# Mutating a minibinder against mitochondrial GTP:AMP phosphotransferase

Target, a metazoan mitochondrial GTP:AMP phosphotransferase: MSGGRTTRLLKMIIMGAPGSGKGTISKRIVSDLHLHFLSSGDALRNEIESKNDVGRLCEKYMKKGLLVPDEILDRIIFDKLKSFKDAGWLLDGFPRTLTQAIALYREELVPDLVIDLQVPFEVIIDRLKDRWVHPGSGRIYNLQYNKPKIPGLDDLTGEPLIQRHDDQPDTVLARLEHYKELTIPVSEFFRDRHKLVSFTGSESDVIWPEIRKYLHDYLDRRQAEDESQIYL

Starting minibinder, 77 residues: SKEEKIEILKEIKQELGQMIFQYQDVFLDPDDDEDGNSSGYKFYEKNGDSEYLEEIYDSPQKKAKEVKKELKELEKQ

Predicted starting complex, target first:
Amino acid sequence: MSGGRTTRLLKMIIMGAPGSGKGTISKRIVSDLHLHFLSSGDALRNEIESKNDVGRLCEKYMKKGLLVPDEILDRIIFDKLKSFKDAGWLLDGFPRTLTQAIALYREELVPDLVIDLQVPFEVIIDRLKDRWVHPGSGRIYNLQYNKPKIPGLDDLTGEPLIQRHDDQPDTVLARLEHYKELTIPVSEFFRDRHKLVSFTGSESDVIWPEIRKYLHDYLDRRQAEDESQIYL
Amino acid sequence: SKEEKIEILKEIKQELGQMIFQYQDVFLDPDDDEDGNSSGYKFYEKNGDSEYLEEIYDSPQKKAKEVKKELKELEKQ
């Protein structure tokens, strides 16, 4: 029957504080399970770079330091998710609010699972305080575990690296506290609906095997249920 | 009243937090990935005027700190 197609319908959200390694985990999930990937940051950047009417409007709000209205952002996200049709997906950066979480249910874009990365704030602060960037390329270095060959210089160009002022511990802590305050209602919403699965750890290489095992166990259970329904 | 001021400041704090998130999501992308690239930072370099983007990013953060301090003083009374 259509058992193989149900495994491609896995719909997931990934949550985690800025700097928690969501990008690394997301890439591994998407590659391992062959999902479509959507991040709210990519969606907004793509609209702005396309220079269409929606993108120009988004850019206008952001350059004024204003929120893109929910009516615009939500529609961008929902249209993209619906364009995946019956395929599975992983969503990053949305929802950020309880209203947006409810809107996903109203749009019939209910996730099967919400993965919640629980990385201690002190680990994130330590990661970002030693981060250095090559401005022209966006190449990222870290003095703890991805050092440049020559201190202060980009490996490919030899040009100076910079440290972003928003990576300073005080600024990072403020962002993490905003994240915590804003995401609690969203986490509780998904927890109350038995969608939330939390993973605690400091390193993506440690967390990923636990996530992968959980996801494959989940898919095996869902396949067995689908096979049972076919014979009944 | 004191209670009304606290509620207004909480609403302002929440909106400032969402502005900070939106800016991070599009321009800063604080997550490291395995290939050492940041889509947000590349977008910032291509599309940003650093003085302008610092203003729209730093202003909400500075204001959020001021709001947090005022809330702490009001709630302590």
């Amino acid at each position: 029957m259509s058992g193989g197609r149900t495994t491609r319908l896995l719909k997931m959200i990934i949550m985690g504080a800025p700097g928690s390694g969501k990008g690394t985990i997301s890439k591994r999930i998407v590659s391992d399970l062959h999902l479509h990937f959507l991040s709210s940051g990519d969606a907004l950047r793509n609209e702005i770079e396309s220079k269409n009417d929606v993108g120009r409007l988004c850019e206008k709000y952001m350059k004024k330091g204003l929120l893109v209205p929910d009516e615009i952002l939500d529609r961008i996200i929902f249209d993209k998710l619906k364009s995946f049709k019956d395929a599975g997906w992983l969503l990053d950066g949305f929802p950020r609010t309880l209203t947006q979480a409810i809107a996903l249910y109203r749009e019939e874009l209910v996730p099967d699972l919400v993965i919640d990365l629980q990385v201690p704030f002190e680990v994130i602060i330590d990661r970002l305080k030693d981060r250095w960037v090559h401005p022209g390329s966006g190449r990222i270095y870290n003095l703890q575990y991805n050092k440049p060959k020559i201190p202060g210089l980009d490996d490919l160009t030899g040009e100076p690296l910079i440290q972003r002022h928003d990576d300073q511990p005080d600024t990072v802590l403020a962002r993490l506290e905003h994240y915590k305050e804003l995401t609690i209602p969203v986490s509780e919403f998904f927890r109350d609906r038995h969608k939330l699965v939390s993973f605690t750890g400091s390193e993506s290489d440690v967390i990923w095997p636990e996530i992968r095992k959980y996801l494959h166990d989940y898919l095996d259970r869902r396949q067995a249920e689908d096979e049972s329904q076919i014979y009944l | 009243s004191k209670e009304e001021k606290i509620e207004i400041l909480k609403e302002i704090k929440q909106e400032l937090g969402q502005m900070i998130f939106q800016y991070q999501d599009v321009f800063l992308d604080p997550d490291d990935d395995e290939d050492g690239n940041s889509s947000g930072y590349k977008f910032y370099e291509k599309n940003g005027d650093s003085e302008y983007l610092e203003e729209i990013y730093d202003s909400p953060q500075k204001k959020a700190k001021e709001v947090k301090k005022e809330l702490k003083e009001l709630e302590k009374q």

The binder's first helix lies against a largely hydrophobic target surface that includes Met62, Leu67 and Leu182. An acidic binder loop runs past target Lys22, Lys27 and Arg131, while helices 2 and 3 make further contacts. All structures and binding outcomes here are computed predictions, not measurements. Each variant is built on, and compared with, the best design so far, called the incumbent.

## Tyr52Glu/Gln61Glu

Tyr52Glu/Gln61Glu strengthens predicted binding and becomes the incumbent. In helix 3, position 52 gives up its packing and backbone hydrogen bond with target Lys63. Position 61, which only grazed target Arg175, now forms a salt bridge with it. That pairing plausibly outweighs the loss, though neither mutation is tested alone.

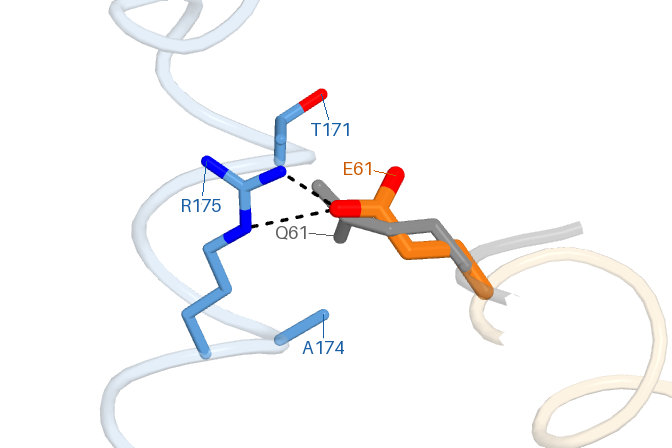
Gln61Glu near target Thr171, Ala174 and Arg175, with the old side chain gray, the new one orange and target residues blue. Throughout, dashed lines are the polar contacts of just the one model drawn; some don't hold up in repeat predictions, and the text doesn't count them.

## Met19His/Ile20His

With Met19His/Ile20His, the design is far less likely to bind, by the model, and no reliable pose emerges. In helix 1, Met19 rested on target Leu66 and Leu67, and Ile20 on target Arg175. Polar histidine rings may be poor substitutes for these hydrophobic side chains.

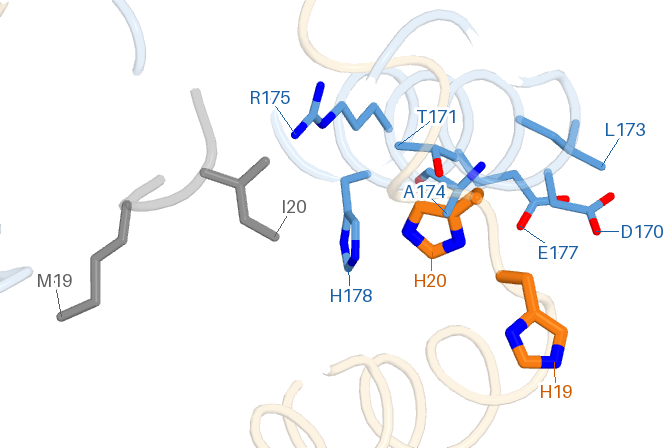
Met19His/Ile20His overlaid on the incumbent's pose, near target Ala174, Arg175 and His178.

## Val26Gln/Asp58Ser

Predicted binding is much weaker for Val26Gln/Asp58Ser, which the model cannot place convincingly. Binder Val26 nestled against target Leu44 and Met62, whereas Asp58 hardly reached target His165. A longer, polar side chain on that hydrophobic patch is the likelier cause.

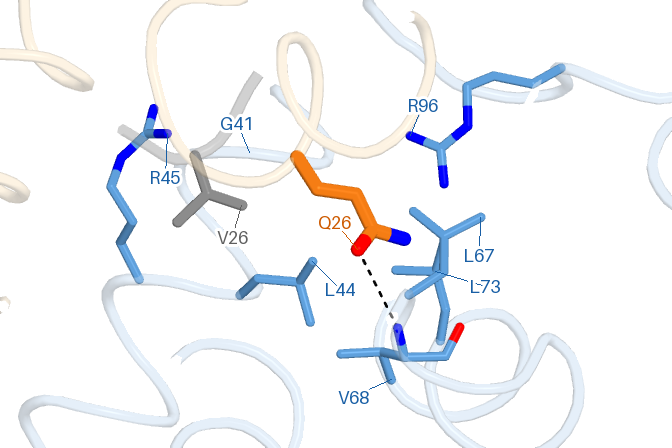
Val26Gln among target Leu44, Arg45, Leu67 and Val68.

## Asp32Glu/Glu45Arg

Asp32Glu/Glu45Arg is far less likely to bind, by the model, and its pose is uncertain. Loop residue Asp32 paired with target Arg127, and Glu45 in helix 2 touched target Pro135. Either lengthening the first or reversing the second's charge could be responsible.

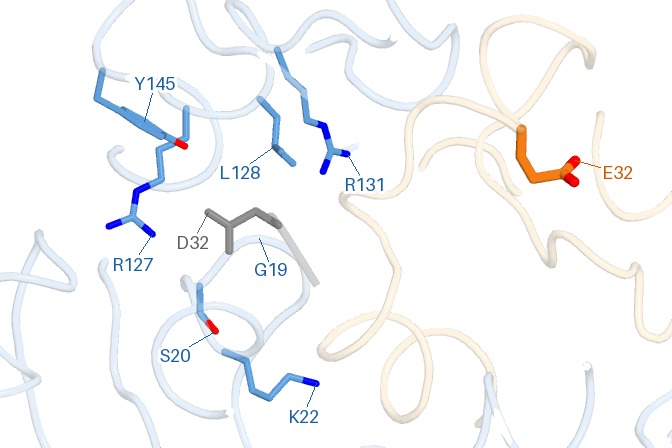
Asp32Glu overlaid on the incumbent's pose, near target Arg127, Arg131 and Tyr145.

## Asn47Tyr/Pro60Leu

Asn47Tyr/Pro60Leu makes predicted binding much stronger, and both mutations are carried forward. Loop residue Asn47 merely brushed target Glu49, but tyrosine reaches target Glu59 and Lys63, packing on both and hydrogen-bonding to the glutamate. Leu60 meets target Gly65, where proline had no stable contact; removing proline may also steady helix 3. Elsewhere, binder Asp25 gains a salt bridge to target Arg96.

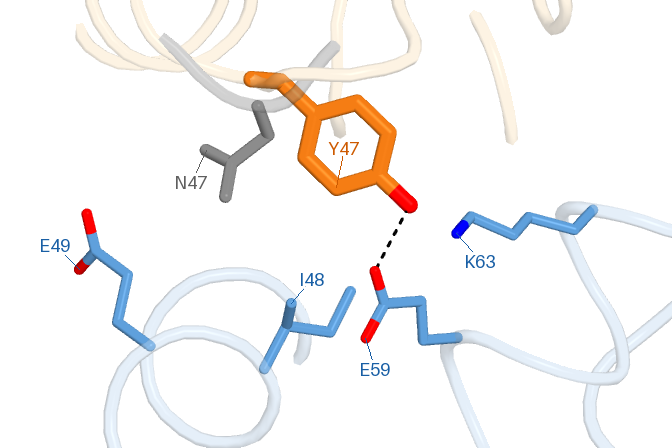
Asn47Tyr beside target Glu49, Glu59 and Lys63.

## Ser39Lys/Gly48Met

Ser39Lys/Gly48Met weakens predicted binding. Both previously made little or no contact, and now binder Lys39 pairs with target Asp42 while Met48 touches target Lys63. However, binder Gln22 loses its hydrogen bond to target Leu66, and Asp32 its bridge to target Arg131. The loop may need glycine's flexibility at position 48.

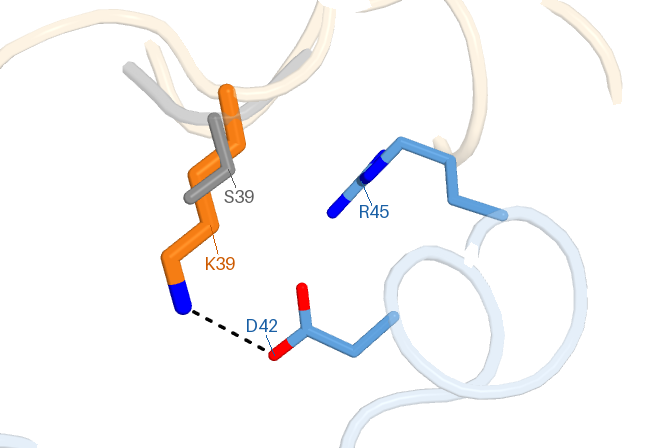
Ser39Lys with target Asp42 and Arg45.

## Phe21Tyr/Val26Asn

The model rates Phe21Tyr/Val26Asn far less likely to bind. Binder Tyr21 keeps target Arg96 and Tyr179 but loses phenylalanine's packing on Pro18, His178 and Leu182, suggesting little room for a hydroxyl. Asn26 retains valine's contacts, though an amide may be costly against hydrophobic neighbors.

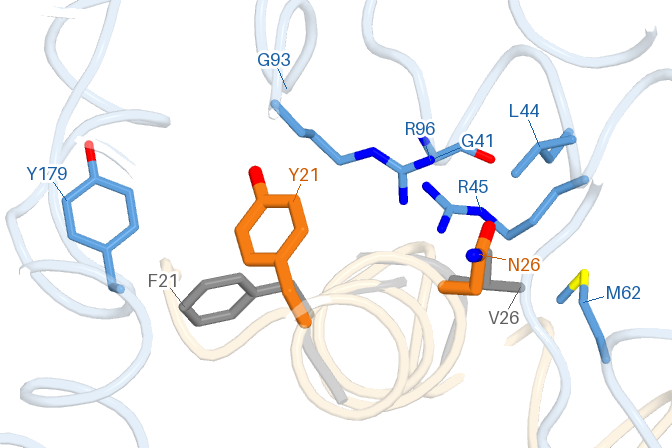
Phe21Tyr/Val26Asn among target Leu44, Met62, Arg96 and Tyr179.

## Gln14Leu/Gln18Asn

Predicted binding becomes much weaker with Gln14Leu/Gln18Asn. In helix 1, Leu14 touches target Leu182 as glutamine did. The shorter Asn18 keeps target Leu67 but loses Leu182 and the hydrogen bond to the Arg96 backbone, so reach probably matters here.

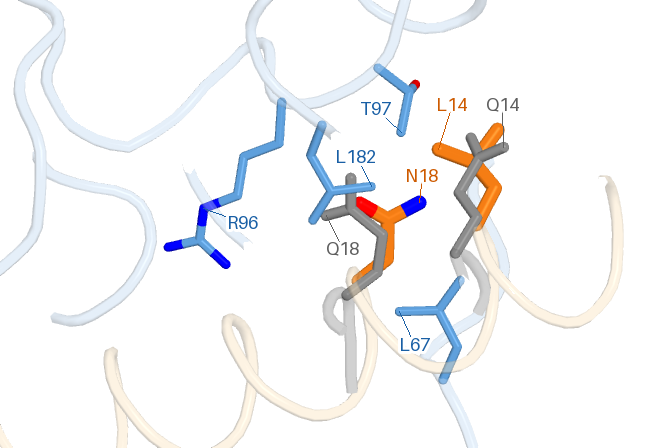
Gln14Leu/Gln18Asn with target Leu67, Arg96 and Leu182.

## Leu28Glu/Ser39Lys

Leu28Glu/Ser39Lys is more likely to bind, by the model, and becomes the incumbent. Binder Glu28 keeps leucine's contact with target Asp166 and adds a salt bridge to Arg175, apparently tolerating the nearby like charge. Lys39 again pairs with target Asp42. Its return in a successful variant hints that Gly48Met caused the earlier setback.

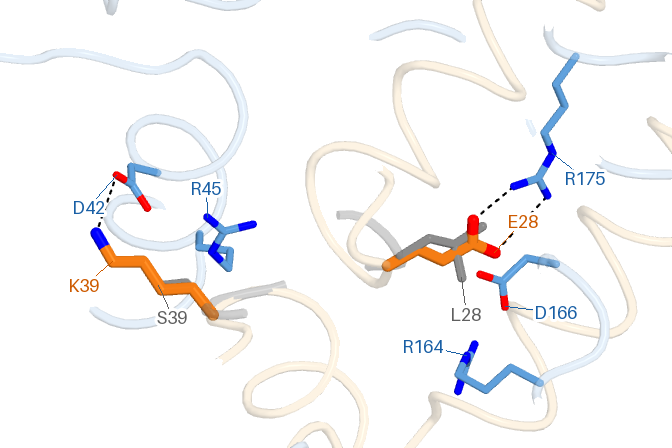
Leu28Glu/Ser39Lys with target Asp42, Asp166 and Arg175.

## Val26Gln/Lys65Arg

For Val26Gln/Lys65Arg, predicted binding is much weaker, and the binder shifts. Gln26 still touches target Leu44 and Met62, but takes up backbone hydrogen bonds to Leu66 and Val68, the partners of binder Gln22 in the incumbent. Binder Gln18 loses target Leu67 and Arg96. Position 65 makes no lasting contact either way, which casts suspicion on Gln26.

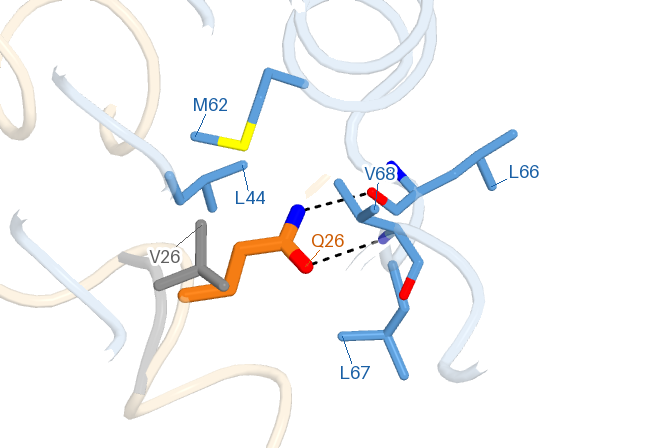
Val26Gln near target Met62, Leu66 and Val68, with the earlier binder overlaid on the variant's pose.

## Phe43Arg/Glu61Leu

Phe43Arg/Glu61Leu leaves the design far less likely to bind, by the model, with no dependable pose. In helix 2, Phe43 lay across target Arg45, Ile48 and Glu49, where arginine might be repelled by Arg45. Leucine at 61 cannot keep the salt bridge to target Arg175.

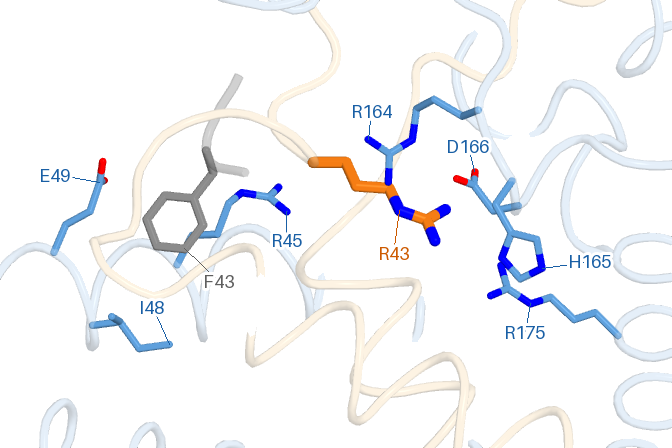
Phe43Arg overlaid on the incumbent's pose, near target Arg45, Ile48 and Glu49.

## Tyr41Arg/Tyr47Arg

Tyr41Arg/Tyr47Arg gives much weaker predicted binding. Binder Tyr41 hydrogen-bonded to target Arg131 and Asp166 and packed on Val133 and Ile140. Arginine loses these and sets a positive charge beside target Arg164. Arg47 exchanges tyrosine's packing and hydrogen bond with target Glu59 for a salt bridge, seemingly too little compensation.

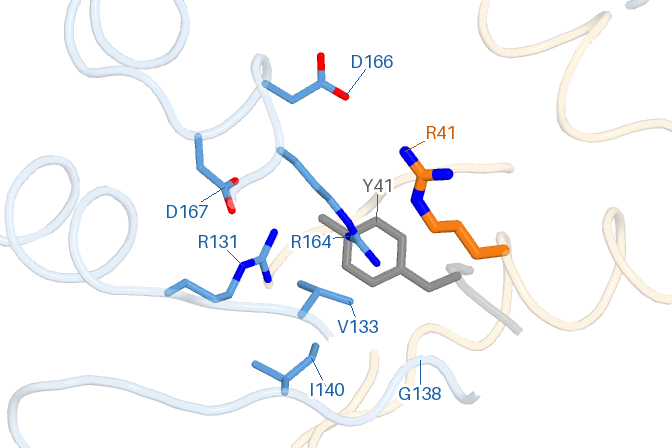
Tyr41Arg among target Arg131, Val133, Ile140, Arg164 and Asp166.

## Glu34Arg/Lys68Tyr

By the model, Glu34Arg/Lys68Tyr is less likely to bind. Loop position 34 abandons target Thr24 and its salt bridge with Arg28, touching Tyr145 instead. In helix 3, Tyr68 makes no stable contact where lysine paired with target Glu177. The lost charge pairing is a reasonable explanation.

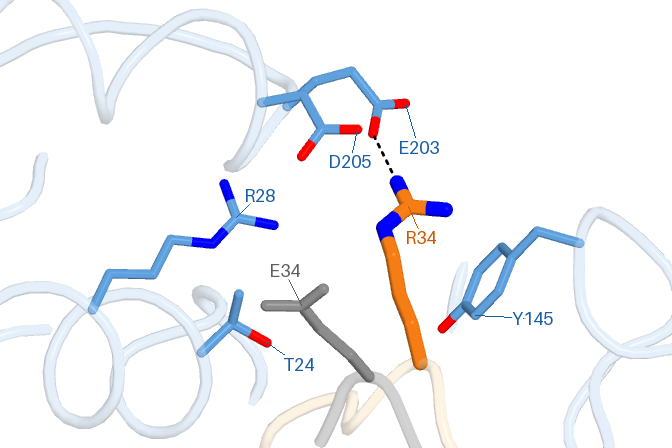
Glu34Arg near target Thr24, Arg28 and Tyr145.

## Asp31Tyr/Lys46Met

Predicted binding is far weaker with Asp31Tyr/Lys46Met. Binder Asp31 paired with target Lys22, despite lying near target Asp92, whereas tyrosine only skims the surface. Met46 drops lysine's bridge to target Glu49. Binder Asp29 and Pro30 also lose backbone hydrogen bonds, so the bulky ring may unseat the loop.

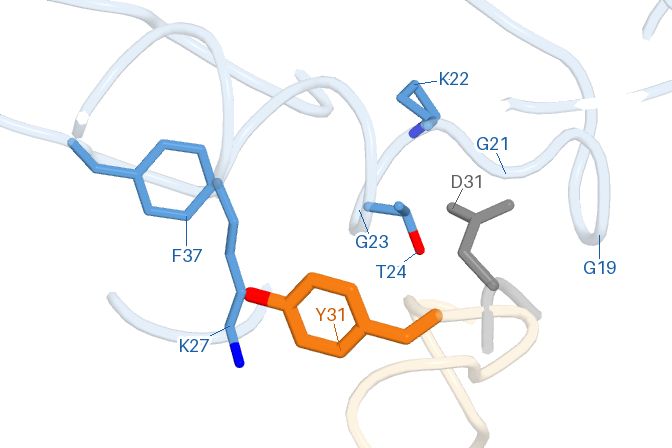
Asp31Tyr near target Lys22, Gly23 and Thr24.

## Tyr44His/Glu61Trp

Tyr44His/Glu61Trp is less likely to bind, by the model. Binder position 44 loses only a glancing contact with target Arg164. Trp61 packs on target Ala174, Arg175 and His178 but forfeits the salt bridge. As with leucine, hydrophobic bulk seems a poor trade for glutamate's charge.

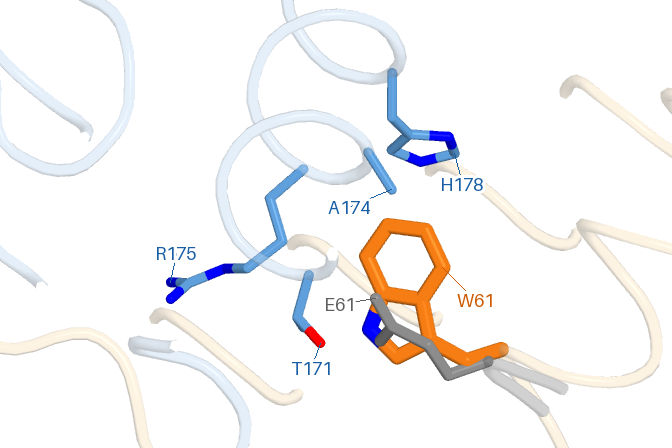
Glu61Trp against target Ala174, Arg175 and His178.

## Gly36Ser/Lys68Glu

Weaker binding is predicted for Gly36Ser/Lys68Glu. Binder Ser36 preserves glycine's backbone hydrogen bond with target Ile140. Glu68 loses the bridge to target Glu177 and sits near the like-charged Glu181, making this reversal the more evident liability.

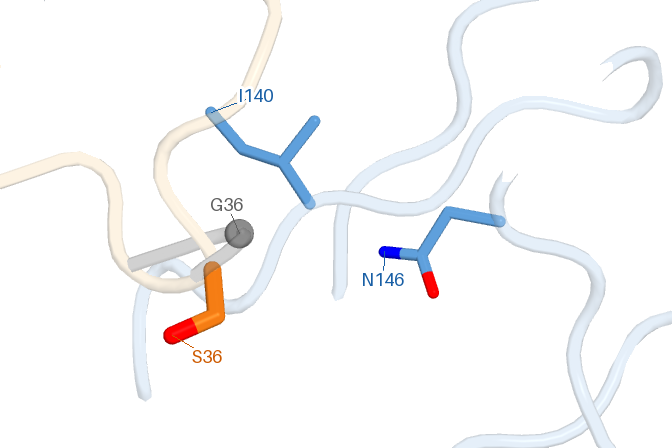
Gly36Ser beside target Ile140 and Asn146.

## Lys13Thr/Gln22Ile

Lys13Thr/Gln22Ile weakens predicted binding. In helix 1, Thr13 loses lysine's salt bridge to target Glu181 and hardly reaches His178. Ile22 still packs on target Met62 and Val68, but its side chain cannot hydrogen-bond to the Leu66 and Val68 backbone. Even this hydrophobic patch appears to reward a well-placed amide.

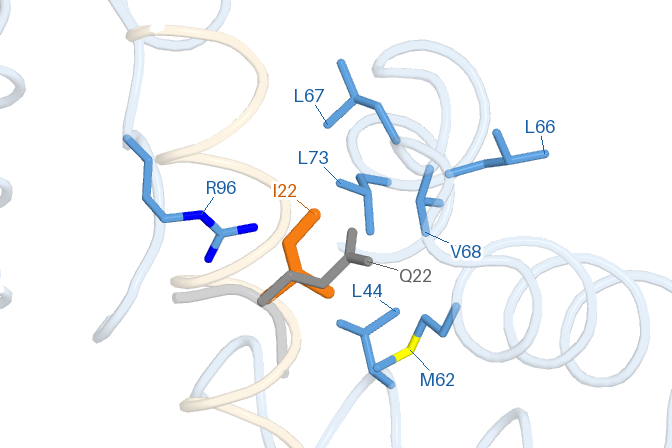
Gln22Ile among target Met62, Leu66, Leu67 and Val68.

## Lys39Glu/Tyr44Ser

With Lys39Glu/Tyr44Ser, predicted binding is essentially unchanged, and the incumbent stays. Binder position 39 loses its bridge to target Asp42, while Ser44 turns a faint contact with target Arg164 into a hydrogen bond. The effects may cancel, or both may be minor.

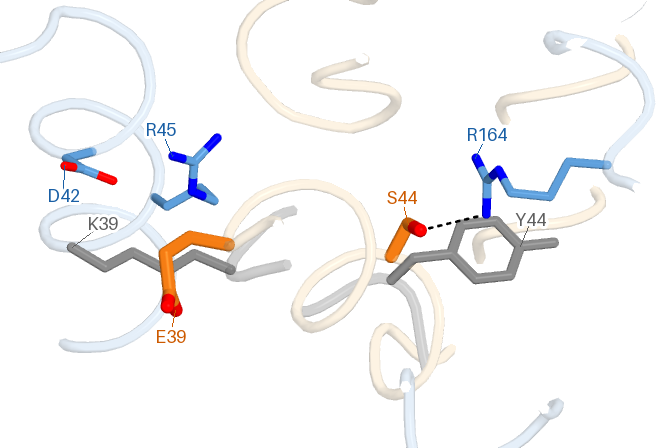
Lys39Glu/Tyr44Ser with target Asp42, Arg45 and Arg164.

## The final design

The best design carries Leu28Glu/Ser39Lys/Asn47Tyr/Tyr52Glu/Pro60Leu/Gln61Glu. Its predicted binding is much stronger than the starting design's, and its interface is modelled with confidence.

Final sequence: SKEEKIEILKEIKQELGQMIFQYQDVFEDPDDDEDGNSKGYKFYEKYGDSEELEEIYDSLEKKAKEVKKELKELEKQ

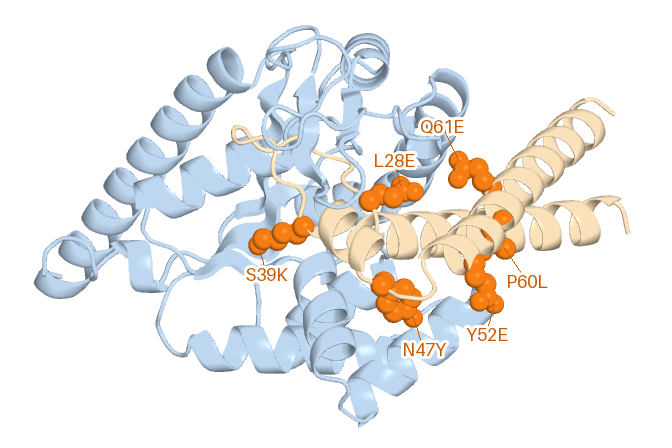
The final complex, with the target pale blue, the binder pale orange and side chains that differ from the start as orange spheres.

## What this target wants

Because mutations come in pairs, individual preferences remain inferences. In helix 1, the predictions favor hydrophobic side chains at binder positions 19, 20, 21 and 26, with phenylalanine at 21 and compact valine at 26. Glutamines at 18 and 22 supply the reach to hydrogen-bond to the target's backbone.

They also favor matched charges: acidic binder residues at 31, 32 and 34 for target Lys22, Arg127, Arg131 and Arg28, and glutamates at 28 and 61 for target Arg175. Binder lysines at 13, 46 and 68 face target glutamates, while Lys39 appears more dispensable. Aromatic residues at binder positions 41, 43 and 47, together with Leu60, extend the packing.

The predictions argue against polar residues at binder position 26, arginine in place of the interface aromatics, and trading an established salt bridge for bulk. Added contacts alone do not ensure stronger predicted binding.